# Side-chain changes in a minibinder against a glutathione S-transferase family protein

The target is a glutathione S-transferase family protein from Alphaproteobacteria.

Target sequence: MKLYYSPGACSLASHIALIEGGKDFEAVKVDLSSHETENGDDFYEINPRGYVPAIDTGDCGLITENPAVLTYIAENTGGLPAGEPFYRILEWLGFIGTELHGAYHPLFGEASDEQKQKAKQKLAKNYKLVEDQMNGSEWLVGEGPSVADNYLFVTLTWAENFGIELPDALVQYRERNKQRDAVQKAMKAEGLT

Starting binder, the first template: SDNFTDEQRSILFYRSYDVFAKAAEEAKRKGELAYKALKAAWLDALAEELRKIKAEHGLDMSPELKDSFFDMHVALYGQAR

Predicted structure:
């Protein structure tokens, strides 16, 4: 397996999942400004959309989009539950992708101060909804971390970086994720720590 | 080592990102998003912003933190579609 990633992008969620899953993989850094890999390849020839994550699976070809990449990794590492918990993971991945990751768009681009402030308010509201749905649970689904927790965690690192107001429970949840060995290893490998 | 509070790190990250986004939009308009050129443009503009941050908050960035933040800024900007 070969993961195409960029430091601290949503691909960090997939990088954590691969390290935690214990399968052999190669991580290839992509410069999203030039769309050149660290090996000198044109990333548009690998993924025509030019986004990370992308995973070269060897058995399913190239898989793109963070929810699909995360689901593939979880299935191939025994971390994807059957039944209702599986649908809860998918539900969380969908919500995180659209209502959290997607809501960061004005902060990642060049936007007016007014647009940035509205984005921060929307994110604070959506993180409150996450806290409410978690209802005191330690993890999003079940009794341990899943790939949904990886994706939420990465957005919480962006919340820290951009000064997004978080409920105390999500600050504690972010710190809990930072104590995971796979998270520490992935962040060190990406040069974030 | 950089031992910042969450608030101090956010100030450094957010204001250095704002400088980065402006440099990146200019480079995008020129069709010139090469890593080395963009980093040089950002570091030039960042020097003035860091003088303001130091005066306002007493904060500065090590070369290592600048390298790490630049790579994160590139990655997050590339997601803004």

All structures, and the direction of every change in binding, are computed predictions that no measurement has confirmed.

## 1. L38H+V74Y+L76R

In binder helix 3, Val74 rests against target Leu32 and Ser33, and Leu76 against target Phe108, Trp158 and Phe162. Binder Leu38, in helix 2, only grazes target Ser33.

Predicted affinity is far lower, and the template stays. No reliable bound arrangement emerges. Putting charged arginine into an aromatic patch is a plausible cause, but the three mutations cannot be judged separately.

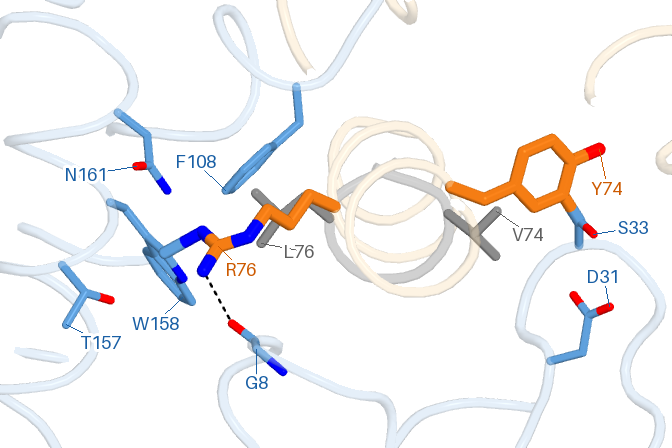
L76R and V74Y near target Ser33, Phe108 and Trp158, with old side chains in gray, new ones in orange and target residues in blue. Here and below, any dashes link polar atoms that lie close in one sampled model; the text counts only contacts that most of the models share.

## 2. Y17I

Tyr17, in binder helix 1, lies against target Phe108 and Phe162 and hydrogen-bonds to the Phe108 backbone.

The variant is a poorer predicted binder and is dropped. Ile17 retains only the Phe162 contact. Its aliphatic side chain cannot hydrogen-bond, and new packing elsewhere (binder Tyr14 on target Lys120, binder Ala21 on target Gly109 and Glu110) apparently fails to compensate.

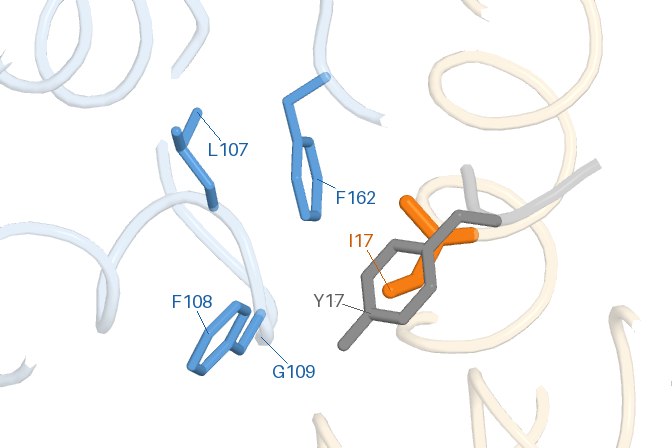
Y17I beside target Leu107, Phe108, Gly109 and Phe162.

## 3. D6S

Asp6, in binder helix 1, holds its negative charge close to that of target Glu160.

Predicted affinity is much higher, and this variant becomes the template. The new serine touches Glu160 and hydrogen-bonds to it, while binder Arg9 also comes to rest on that glutamate. The gain probably comes from exchanging charge repulsion for a neutral hydrogen-bond donor.

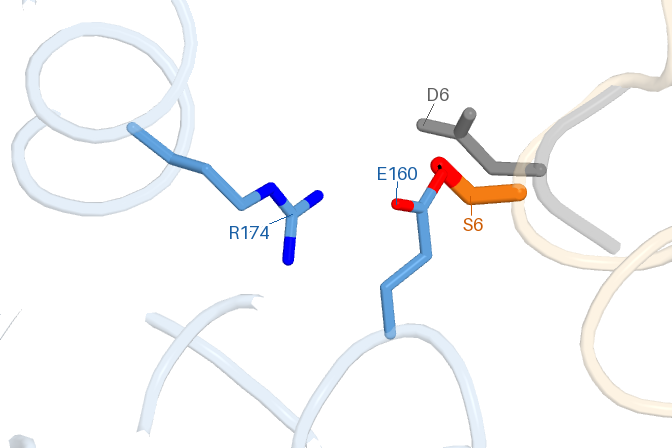
D6S with target Glu160 and Arg174.

## 4. Y17H

Histidine replaces binder Tyr17, whose partners are target Phe162 and Phe108, including the latter's backbone.

This is a better predicted binder, so Y17H joins D6S in the template. His17 preserves those contacts and adds a hydrogen bond to the target Leu107 backbone. Elsewhere, binder Tyr77 meets target Gly109, and binder Ser10 loses its bond to the target Gly163 backbone. Taken with isoleucine, this suggests that the site suits a flat ring able to hydrogen-bond to the target's main chain.

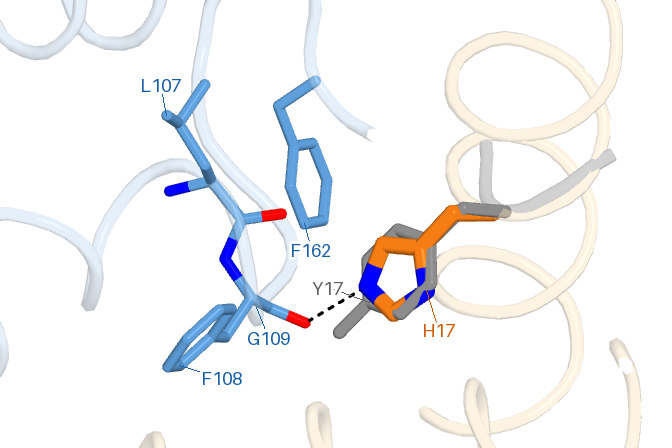
Y17H beside target Leu107, Phe108, Gly109 and Phe162.

## 5. Y14T

Tyr14, in binder helix 1, leans on target Lys116 and Phe162.

Predicted affinity is about the same, leaving the template unchanged. Thr14 gives up that packing for a hydrogen bond to the target Asn161 backbone, and binder Val74 loses touch with target Ser33. The gain and losses may roughly cancel.

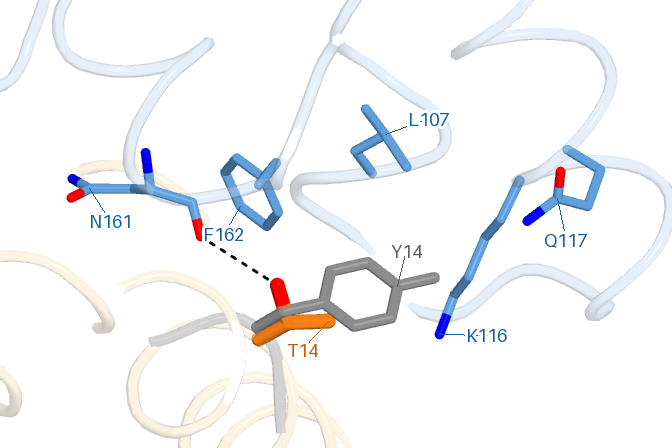
Y14T among target Lys116, Asn161 and Phe162.

## 6. A75G

Ala75, in binder helix 3, sits against target Ser6.

The variant ties with the template by the score and is not adopted. Gly75 only brushes target Ser6, Ala9 and Leu32, so the alanine methyl seems to contribute little.

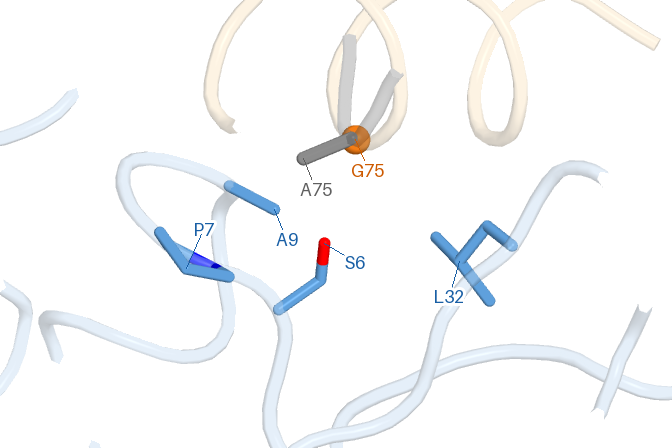
A75G near target Ser6, Pro7, Ala9 and Leu32.

## 7. R9Q

Arg9, in binder helix 1, lies along target Glu160 and hydrogen-bonds to target Asn161.

The result is a comparable predicted binder, and arginine stays. Gln9 makes both contacts, which suggests that reach and hydrogen bonding matter more here than positive charge.

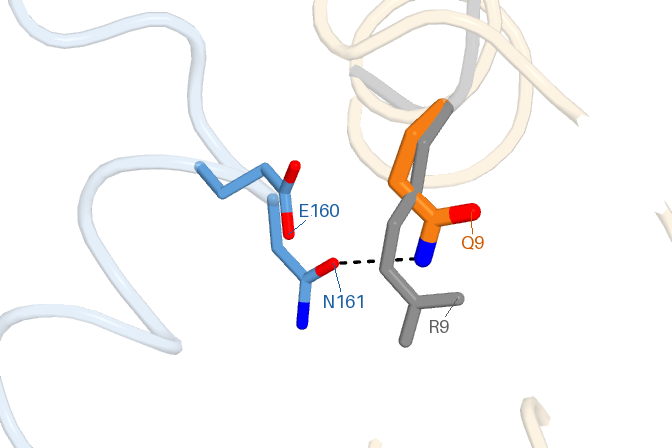
R9Q with target Glu160 and Asn161.

## 8. A75Y

Tyrosine takes the place of binder Ala75, the neighbor of target Ser6.

By the score the variant is far inferior, and it is discarded. Tyr75 reaches target Ala9, Leu32, Val52 and Trp158 and bonds to the target Cys10 backbone, while binder Ser10 and Gln79 gain hydrogen bonds. However, binder His17 loses its bond to target Leu107, and binder Leu33 parts from target Ser33. The large ring probably fits only by shifting the binder, so new contacts need not mean a better fit.

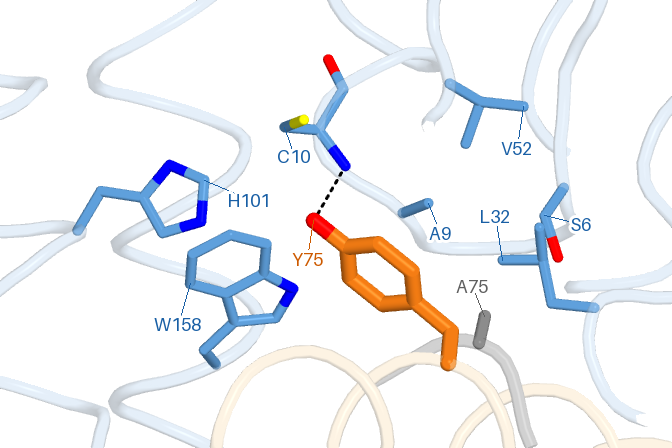
A75Y among target Ser6, Ala9, Cys10, Leu32, Val52 and Trp158.

## 9. F13L+M72Y+G78N

Phe13, in binder helix 1, covers target Asn161 and Phe162. In binder helix 3, Met72 touches target Leu192, and Gly78 lies just within reach of target Leu32 and Tyr51.

The combination is a much poorer predicted binder and is set aside. Its placement on the target is too uncertain for contacts to explain the result. Losing the ring at 13 or adding bulk at 72 or 78 could each contribute.

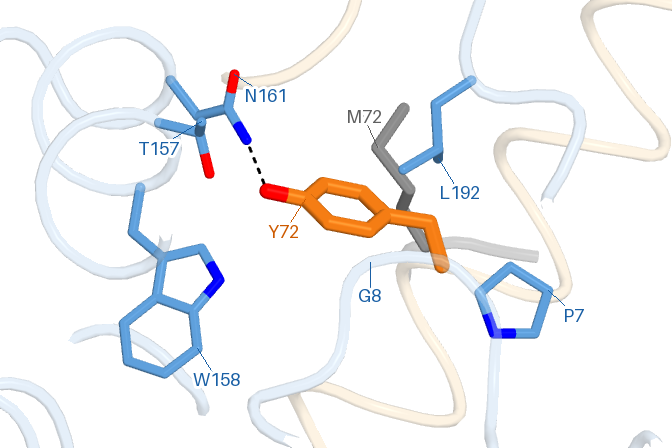
M72Y near target Pro7, Trp158 and Leu192.

## 10. R9A

This mutation shortens binder Arg9, which contacts target Glu160 and hydrogen-bonds to target Asn161.

Predicted affinity is lower, so the template keeps arginine. Ala9 has no lasting target contact. Binder Ser10 gains bonds to the backbone of target Asn161 and Gly163, while binder Leu33 stops packing against target Ser33. Since glutamine is tolerated, the likely cost is the loss of a long polar side chain.

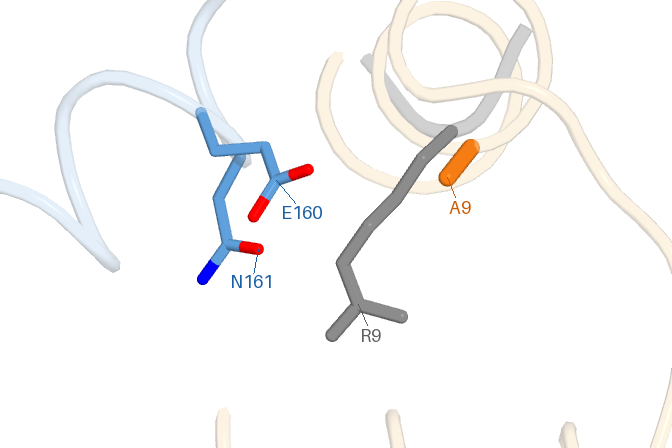
R9A with target Glu160 and Asn161.

## 11. L33Q

Leu33, in a binder loop, touches target Ser33 and hydrogen-bonds to it through the binder's own backbone.

Predicted affinity is essentially unchanged, and the template stands. Gln33 loses the packing but keeps the backbone bond, so the leucine side chain appears dispensable.

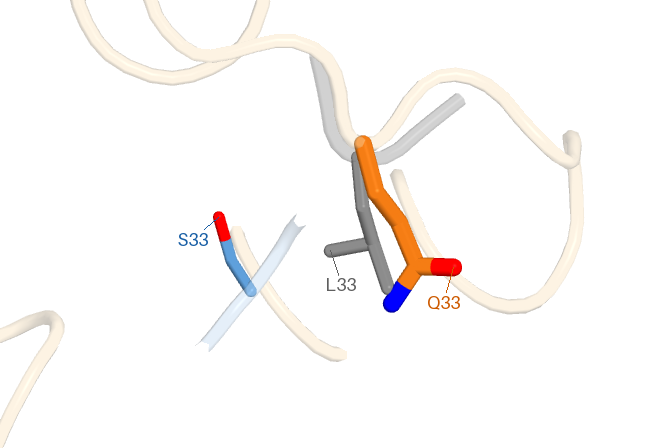
L33Q next to target Ser33.

## 12. A21V+M72Q+Q79N

Ala21, in binder helix 1, skims target Gly109 and Glu110, and binder Met72 meets target Leu192. Gln79, in binder helix 3, contacts target Ala9, Cys10 and Phe108. It hydrogen-bonds to the Cys10 backbone and, through its own backbone, to target His105.

The variant is superior by the score, and all three mutations enter the template. Val21 settles against Gly109 and Glu110, and Gln72 keeps the Leu192 contact. The shorter Asn79 switches to target Leu32, Tyr51 and Val52, bonding to the Val52 backbone. Fuller packing at 21 or the new partners at 79 may explain the gain, but no variant isolates either.

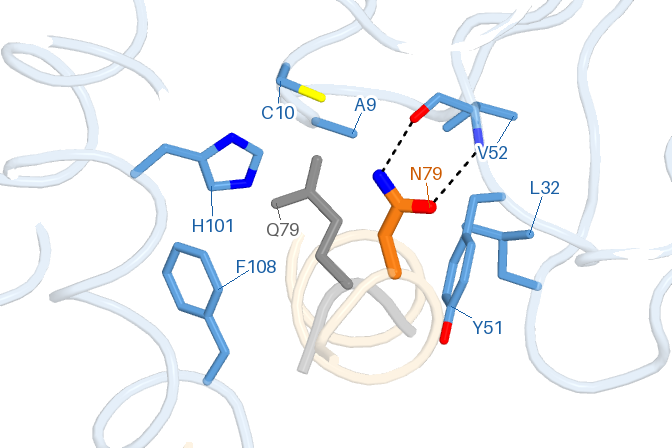
Q79N among target Ala9, Cys10, Leu32, Tyr51, Val52 and Phe108.

## 13. Y35L+L38F+R81M

In binder helix 2, Tyr35 rests on target Asp31 and Leu38 grazes target Ser33. The binder's terminal Arg81 lies against target Tyr51, forms a salt bridge with target Glu65 and bonds through its backbone to target His105.

This poorer predicted binder is not carried forward. Leu35 and Phe38 make no persistent target contact, and Met81 scarcely reaches Tyr51. Losing the salt bridge is a reasonable suspect, although the helix 2 mutations may share the blame.

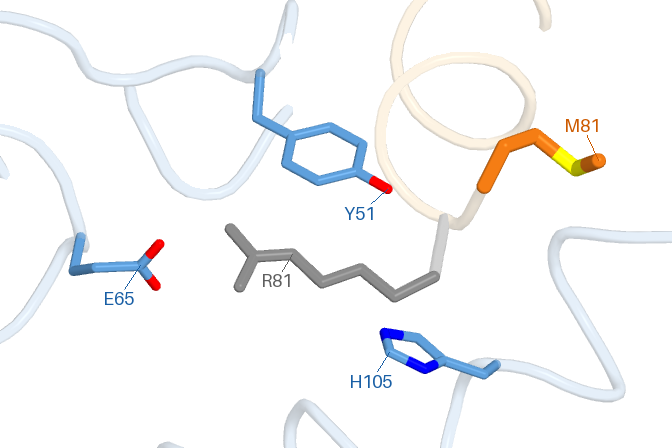
R81M with target Tyr51, Glu65 and His105.

## 14. A75M

Methionine substitutes for binder Ala75, which still abuts target Ser6.

Predicted affinity is far lower, and alanine remains. Met75 contacts target Ser6, Gly8, Ala9 and Leu32, and binder Ser10 regains its bond to target Gly163. Yet binder His17, Val74 and Leu76 lose packing against target Phe108, Leu32 and Trp158, respectively. As with tyrosine, extra bulk seems to pry other parts of the interface apart.

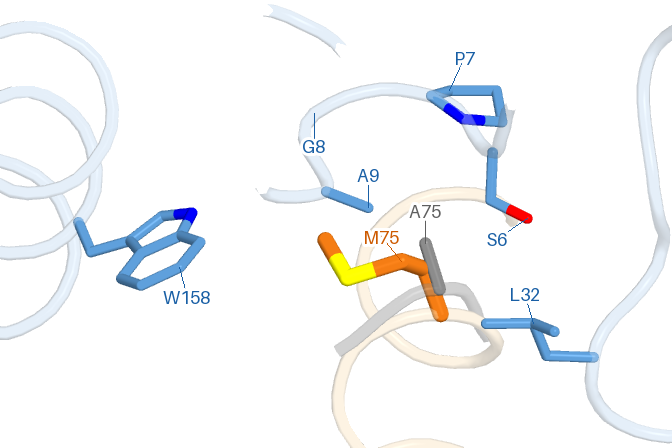
A75M among target Ser6, Gly8, Ala9, Leu32 and Trp158.

## 15. Y14T+L33D+Y35R

In the current template, binder Tyr14 touches target Phe162, binder Leu33 brushes target Ser33 and Ser34, and binder Tyr35 rests on target Asp31.

The variant is about equal by the score, so the template is retained. Thr14 again bonds to the target Asn161 backbone, Asp33 stays at the fringe of target Ser33, and Arg35 forms a salt bridge with Asp31. Polar contacts plausibly stand in for aromatic packing, though opposing effects could be hidden in the combination.

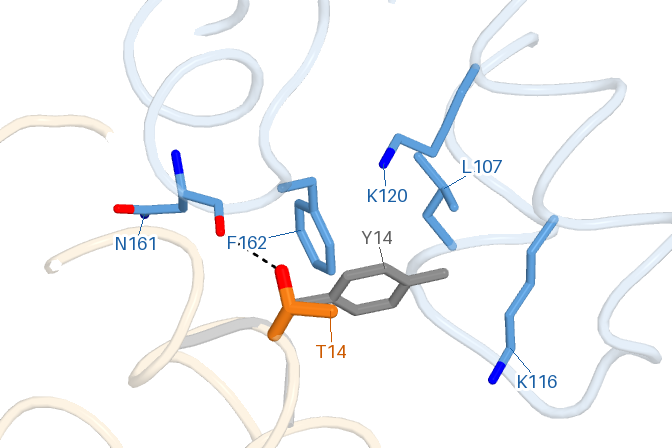
Y14T near target Lys116, Asn161 and Phe162.

## The best design

The template from variant 12 ranks highest. It carries D6S+Y17H+A21V+M72Q+Q79N, has a confidently modelled interface, and is a far better predicted binder than the start.

Final sequence: SDNFTSEQRSILFYRSHDVFVKAAEEAKRKGELAYKALKAAWLDALAEELRKIKAEHGLDMSPELKDSFFDQHVALYGNAR

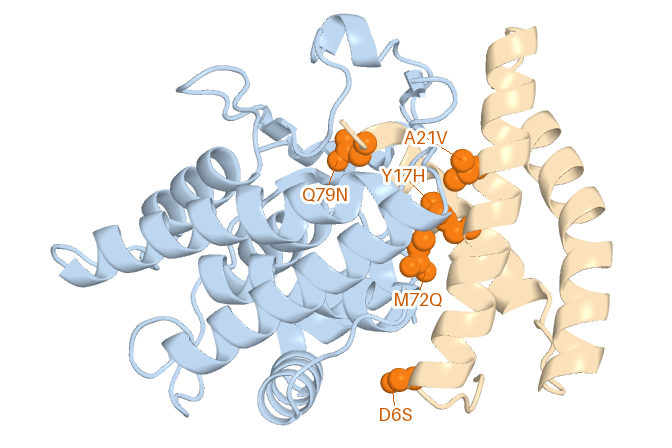
The final complex, with the target in pale blue, the binder in pale orange and side chains that differ from the start as orange spheres.

## What this target wants from a binder

Along binder helix 1, the predictions favor a neutral hydrogen-bond donor at 6, facing target Glu160, and a long polar side chain at 9, reaching target Asn161. At 17 they favor a hydrogen-bonding ring, with histidine ahead of tyrosine and tyrosine ahead of isoleucine.

Binder Phe13 and Leu76 cover the target's aromatic patch of Phe108, Trp158 and Phe162, and binder Arg81 pairs with target Glu65. Keeping them looks prudent, although each is changed only alongside other mutations. Likewise, binder Val21, Gln72 and Asn79 are favored only as a set. The modelled salt bridges from binder Asp18 and Asp71 to target Lys116 and Lys29 remain untested.

Binder positions 14, 33 and 35 appear to accept polar alternatives, whereas 75 is best kept as small as alanine or glycine. The predictions argue against negative charge at 6, a very short side chain at 9, an aliphatic residue at 17 and, most consistently, bulk at 75.